Side-chain replacements in a minibinder against the flagellar export protein FliJ

The target was FliJ from Notoacmeibacter, taken as this sequence: MIATLSRLRAQREQERDRLRILLMGVEREMDEIESLIARDNQSLDRFVGMIGKRRGALREQAESLRESIKALSLDLKREERWMDNIRDDQRRAEHESATLAREEDLANRLSSDDI

The starting binder had 66 residues: MTIKEKFEAKLYELFQKLFKLPDDFIAADNADVNGNGMKIYEDYDKKSEKTVKEIEKAMKDYKESQ

Structure prediction before any mutation:
Amino acid sequence: MIATLSRLRAQREQERDRLRILLMGVEREMDEIESLIARDNQSLDRFVGMIGKRRGALREQAESLRESIKALSLDLKREERWMDNIRDDQRRAEHESATLAREEDLANRLSSDDI
Amino acid sequence: MTIKEKFEAKLYELFQKLFKLPDDFIAADNADVNGNGMKIYEDYDKKSEKTVKEIEKAMKDYKESQ
């Protein structure tokens, strides 16, 4: 159970990391376009329509990527809590088994010593 | 062609190149099966920076010609 959950969690982490890299690329282009406009927007007057369309597309891509990253981050938090709960249950079960084994051993010794 | 027409043709070409680079980056990342996402990003980042510098140079040269 834990090994399977660990593999699924690792897959989600890899996908989140991939999406973060894609978001870096989208944000890089957005920053570059804004820098060019700030430098000399009069020289860019003929390209306003093309630049505006690209900025809109990049904004939509960035929002979509941010939403996907957020969803994966919430999934990872939920999976971490599940794994912690399973580990806690296993530790409790191991403690109870060890306690019962000691009690059973003691009871057997006391029974053997009936004289 | 006039200085302005040459400038606008060059700038159009460079913007087309700049806008294509993220699309190529995304396609390369989607095709990647080896976890090389940061290397693919770094290659994109270098090409993008070069293209931005070419745009900035073209804009500077045109402004100085005025």
């Amino acid at each position: 159970m834990i090994a399977t959950l660990s593999r699924l969690r690792a897959q989600r982490e890899q996908e989140r990391d991939r999406l973060r890299i894609l978001l870096m690329g989208v944000e890089r282009e957005m920053d570059e376009i804004e820098s060019l406009i700030a430098r000399d927007n009069q020289s860019l007057d003929r390209f306003v329509g093309m630049i505006g369309k690209r900025r809109g597309a990049l904004r939509e891509q960035a929002e979509s990527l941010r939403e996907s990253i957020k969803a994966l981050s919430l999934d990872l938090k939920r999976e971490e809590r599940w794994m912690d709960n399973i580990r806690d249950d296993q530790r409790r079960a191991e403690h109870e088994s060890a306690t019962l084994a000691r009690e059973e051993d003691l009871a057997n010794r006391l029974s053997s010593d009936d004289i | 062609m006039t200085i302005k027409e040459k400038f606008e043709a060059k700038l159009y070409e460079l913007f087309q190149k700049l806008f294509k680079l993220p699309d190529d980056f995304i396609a390369a990342d989607n095709a990647d099966v080896n976890g090389n996402g940061m290397k693919i990003y770094e290659d994109y980042d270098k090409k993008s920076e070069k293209t931005v510098k070419e745009i900035e140079k073209a804009m500077k040269d045109y402004k100085e010609s005025q």

The site ran along a largely helical stretch of FliJ. Target Ile21 and Leu22 formed a nonpolar patch beside Arg18 at one end, and Arg28 and Glu32 lay in the middle. Beyond them, Leu36, Leu44, Phe47, Met50 and Ile51 formed a broader nonpolar surface bordered by Arg39, Arg46 and Arg54. The binder met this site with two helices. All structures and binding changes described here were computed rather than measured.

The first mutant carried D29V in helix 1, where binder Asp29 had touched target Leu22 and formed a salt bridge with Arg18. The predicted outcome was a large gain of affinity, and this mutant became the parent. Val29 gave up the salt bridge but still lay against both residues. Its nonpolar side chain probably suited the leucine and the arginine's hydrocarbon stem better than a carboxylate, which is costly to withdraw from water.

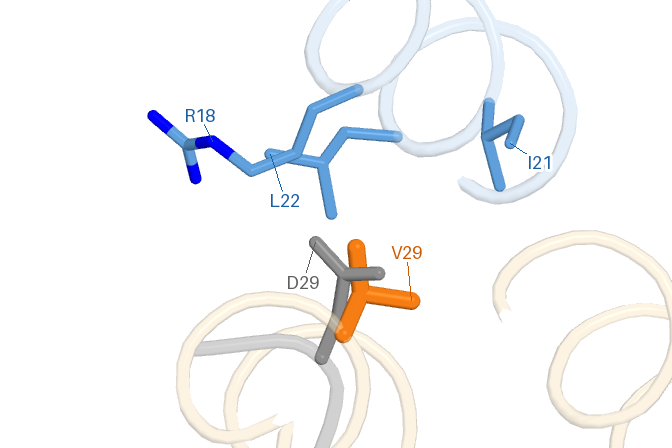
D29V, with the old side chain in gray, the new one in orange, and target Arg18, Ile21 and Leu22 in blue. Only one of the repeated predictions is pictured each time, with dashes for its possible hydrogen bonds; only those that persist from model to model count as bonds in the text.

P22G and N30L replaced binder Pro22, which rested on target Glu29, and Asn30, which hydrogen-bonded to target Arg18. This variant was predicted to bind better and became the parent. Gly22 made little contact, while Leu30 met target Leu22 and bonded to Arg18 through its backbone. Binder Val29 also reached target Ile21. Removing the proline may have let helix 1 settle differently, but neither replacement could be credited alone.

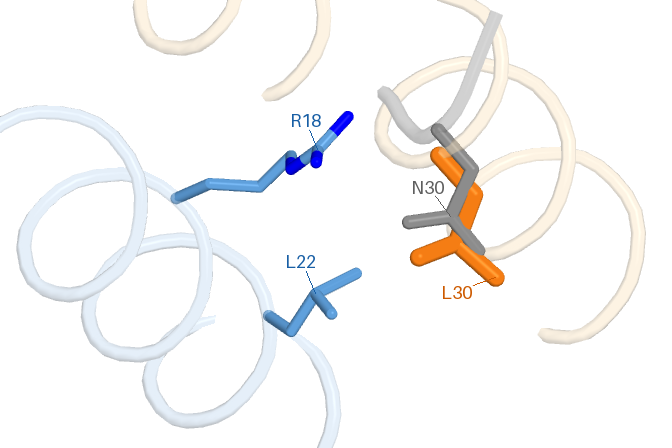
N30L beside target Arg18 and Leu22.

In helix 2, I55V and E56R altered two residues touching target Leu36, of which Glu56 also paired with target Arg39. Carrying both, the binder was essentially unchanged in modelled binding, and the parent was kept. Val55 still reached Leu36. Arg56 brought a like charge near Arg39 but hydrogen-bonded to target Ser35, perhaps in compensation.

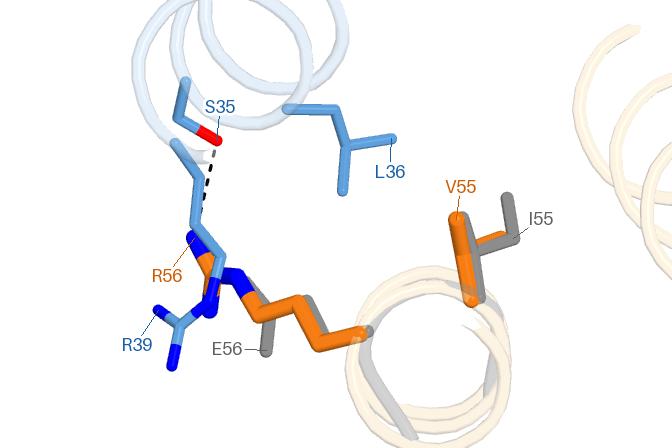
I55V and E56R with target Ser35, Leu36 and Arg39.

K63H replaced a lysine that only grazed target Asp40. With histidine present, the binder's hold was expected to stay about the same, and the parent stood. His63 made no lasting contact, consistent with a peripheral position.

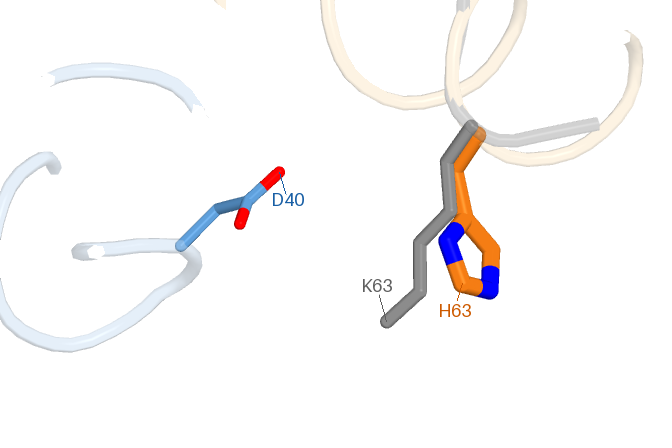
K63H near target Asp40.

F19L was combined with D45G. Binder Phe19 had lain against target Met50 and Arg54, and binder Asp45 had paired with target Arg28 while sitting near the like charge of Glu32. The predicted affinity roughly equalled that of the parent, which was retained. Leu19 kept both contacts and the backbone hydrogen bond to Arg54. The Gly45 backbone and binder Tyr41 bonded to Arg28, possibly offsetting the lost salt bridge.

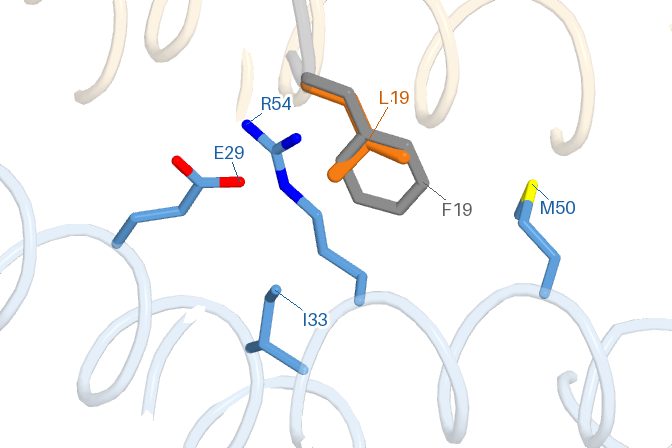
F19L among target Glu29, Ile33, Met50 and Arg54.

E8D and E56I changed the glutamates paired with target Arg46 and Arg39, respectively. The computed hold was neither clearly tighter nor looser, so neither replacement was carried forward. Asp8 preserved its salt bridge, whereas Ile56 simply lay against target Leu36 and Arg39, suggesting that the charge at binder position 56 was dispensable.

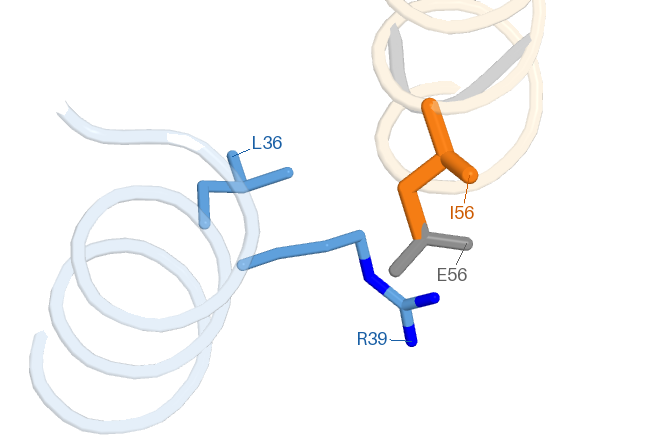
E56I beside target Leu36 and Arg39.

F19Y and D23N both bordered target Arg54, which touched binder Phe19 and formed a salt bridge with Asp23. The prediction was no appreciable change in affinity, and the parent remained. Tyr19 reproduced the phenylalanine's contacts, and Asn23 hydrogen-bonded to the arginine, apparently an adequate substitute for the ion pair.

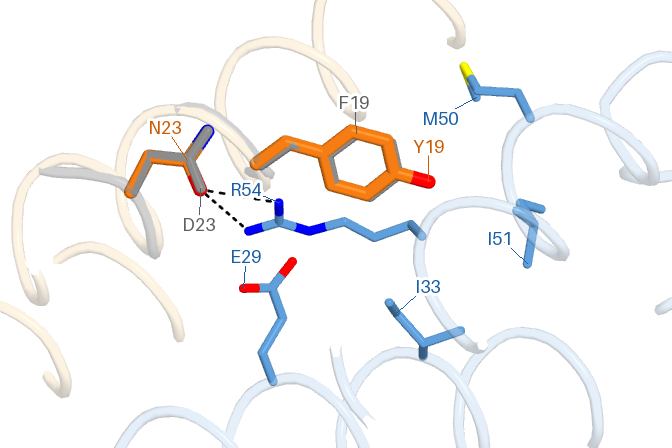
F19Y and D23N with target Glu29, Ile33, Met50, Ile51 and Arg54.

E8D was next paired with Y12F. Binder Glu8 had engaged target Arg46, and Tyr12 had covered target Phe47 and Met50. The modelled interface bound much like that of the parent, which was kept. Asp8 retained the salt bridge and Phe12 both nonpolar contacts, so the tyrosine hydroxyl probably contributed little.

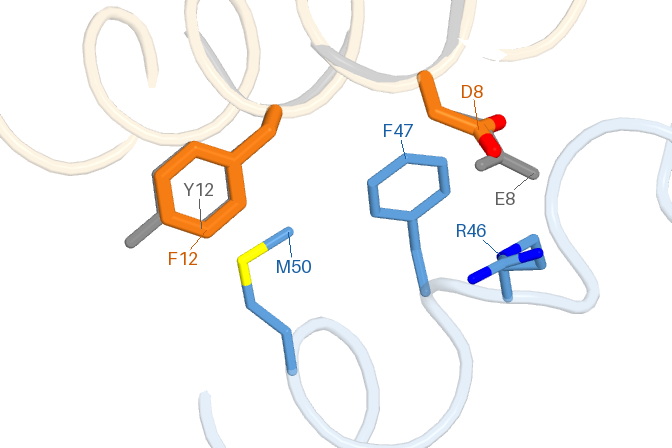
E8D and Y12F with target Arg46, Phe47 and Met50.

Y12H and L30Q replaced that same tyrosine and the leucine adjoining target Arg18 and Leu22. With these, the binder was about level with the parent in predicted binding and did not displace it. His12 still met target Phe47 and Met50. Gln30 scarcely reached the target, but the backbone of binder Asp32 bonded to Arg18. The leucine's contacts therefore seemed replaceable.

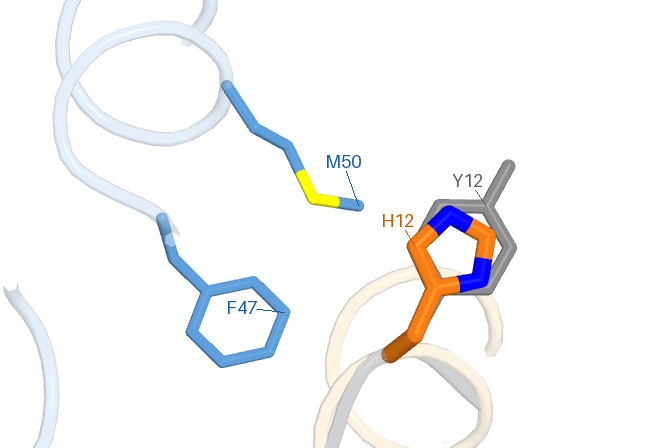
Y12H beside target Phe47 and Met50.

F7H and L30W changed binder Phe7, which merely brushed target Ser43, and Leu30, the neighbour of target Leu22. With both present, the hold was expected to remain similar, and the parent stayed. His7 had no steady partner. Trp30 spread across target Arg18, Leu19 and Leu22, while binder Val29 traded its packing against Arg18 for a backbone hydrogen bond. Gains and losses may have cancelled.

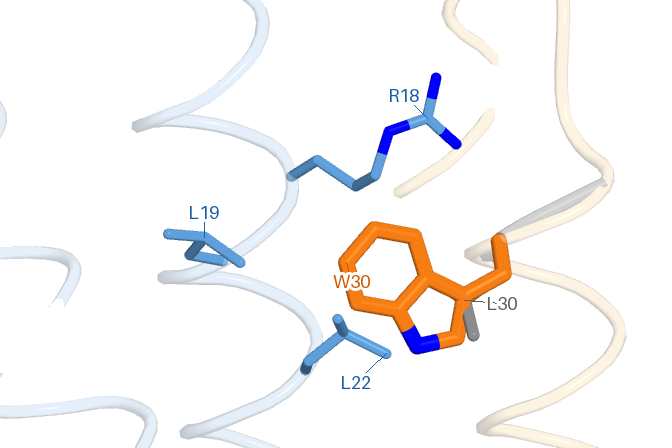
L30W with target Arg18, Leu19 and Leu22.

E8H and F19Y replaced the glutamate paired with target Arg46 and the phenylalanine against target Met50 and Arg54. The computed affinity approximately matched the parent's, and the mutant was set aside. His8 lost the salt bridge but leaned on target Arg46 and Phe47, while Tyr19 preserved the existing contacts. Packing may have substituted for charge pairing.

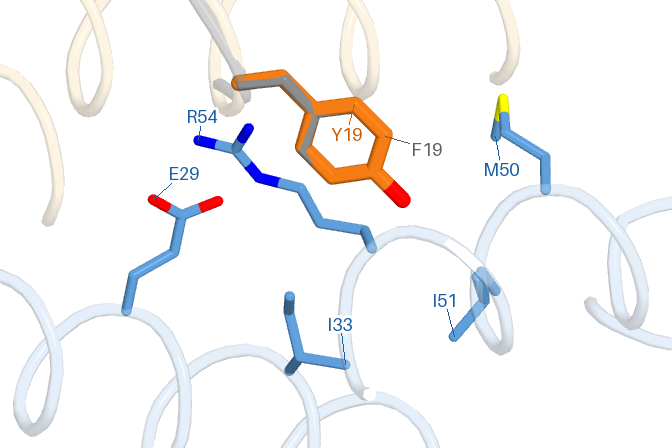
F19Y among target Glu29, Ile33, Met50, Ile51 and Arg54.

L11I and F19W altered binder Leu11, which touched target Phe47, and Phe19, beside target Met50 and Arg54. The predicted effect on the hold was negligible, leaving the parent in place. Ile11 still met Phe47. Trp19 lost Met50 but kept its contact and backbone bond with Arg54, suggesting that this position depended little on exact side-chain shape.

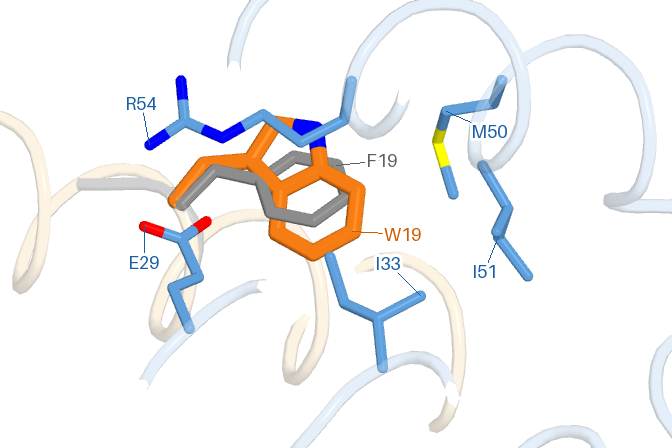
F19W among target Glu29, Ile33, Met50, Ile51 and Arg54.

E49R reversed a helix 2 charge at the fringe of target Arg28 and Glu32. No real change in affinity was predicted, and the parent was retained. Arg49 lay against Arg28, where added contact may have balanced repulsion.

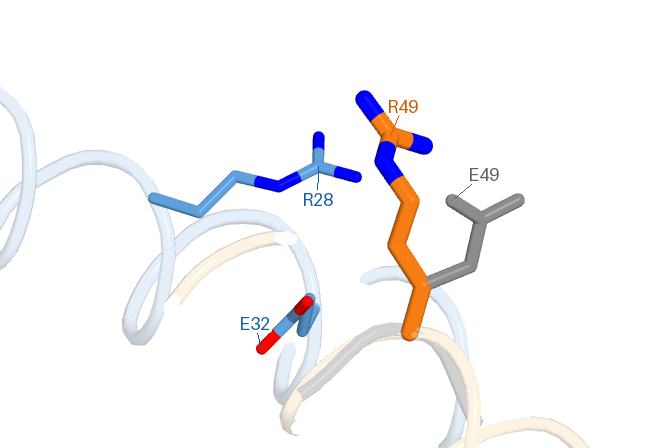
E49R near target Arg28 and Glu32.

Y12H alone replaced the ring covering target Phe47 and Met50. This variant was modelled to bind about as well as the parent and was not carried forward. His12 here touched only Met50, which binder Gln16 now reached too, perhaps making up for the smaller ring.

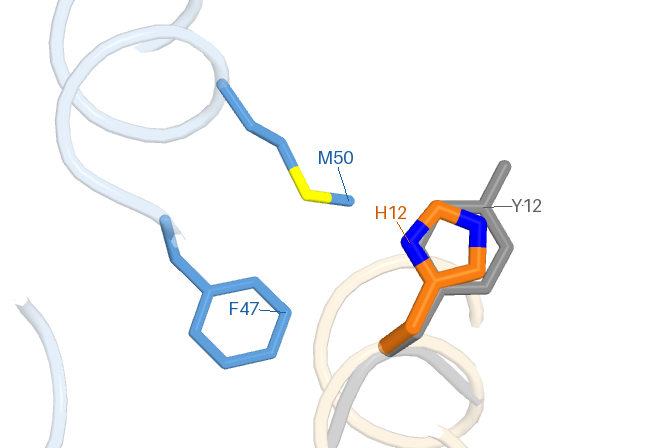
Y12H with target Phe47 and Met50.

E49D shortened the glutamate that skirted target Arg28 and Glu32. Carrying it, the binder was practically unchanged in computed binding, so the parent stood. Asp49 remained marginal, which probably explained the result, although several neighbouring contacts with Arg28 shifted.

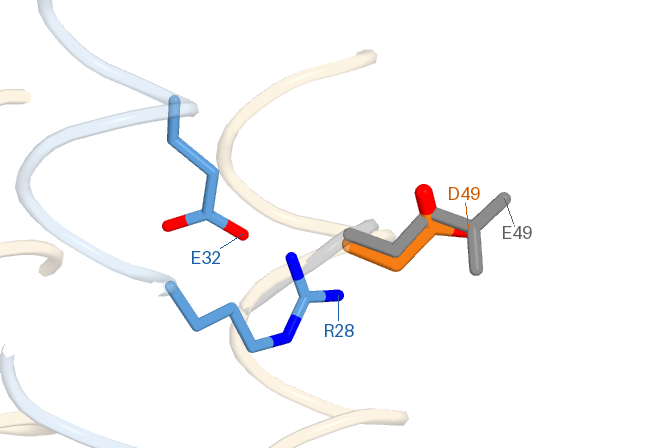
E49D near target Arg28 and Glu32.

I26T and L30W replaced two binder residues resting on target Leu22. With both in place, the hold was expected to be much as before, and the parent was kept. Thr26 still touched Leu22, and Trp30 again spanned target Arg18, Leu19 and Leu22. Binder Val29 again lost its packing against Arg18, so the larger ring may have mainly redistributed contact.

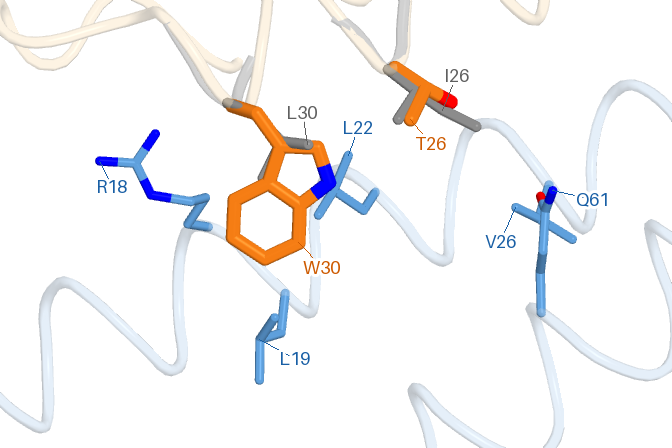
I26T and L30W with target Arg18, Leu19, Leu22, Val26 and Gln61.

The best design overall carried P22G, D29V and N30L and was predicted to bind far better than the start: MTIKEKFEAKLYELFQKLFKLGDDFIAAVLADVNGNGMKIYEDYDKKSEKTVKEIEKAMKDYKESQ

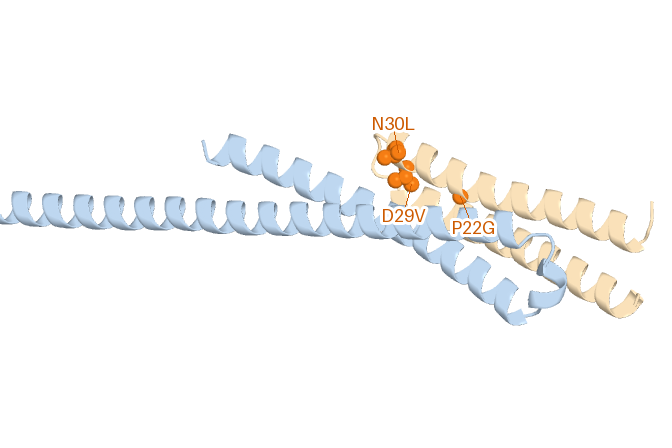
The final complex, with the target in pale blue, the binder in pale orange and the side chains differing from the start as orange spheres.

The predictions most clearly favored valine over aspartate at binder position 29, facing target Arg18, Ile21 and Leu22. This patch appeared to want a compact nonpolar side chain, and a carboxylate there was the thing to avoid, even with a salt bridge available. Binder Phe25, Ile26 and Met38 completed the nonpolar cover. Gly22 and Leu30 were favored as a pair, although mutants with glutamine or tryptophan at position 30 fared similarly.

On the broader nonpolar surface, the modelled interface rested on binder Leu11, Tyr12, Phe15, Phe19, Val52, Ile55 and Met59, with Tyr41, Tyr44 and Ser48 covering the middle of the site. Phe15 reached target Leu36, Leu44, Met50 and Ile51 but was never varied, so its importance was inferred from structure alone. Binder position 12 accepted other rings and position 19 other large, mostly nonpolar side chains, while extra bulk at 19 or 30 brought no evident benefit. Acidic binder residues at 8, 23, 45 and 56 paired with target arginines, yet each pairing was lost in some double mutant without a clear predicted penalty. The predictions thus favored keeping the target's nonpolar patches covered and allowed considerable freedom in the surrounding charges.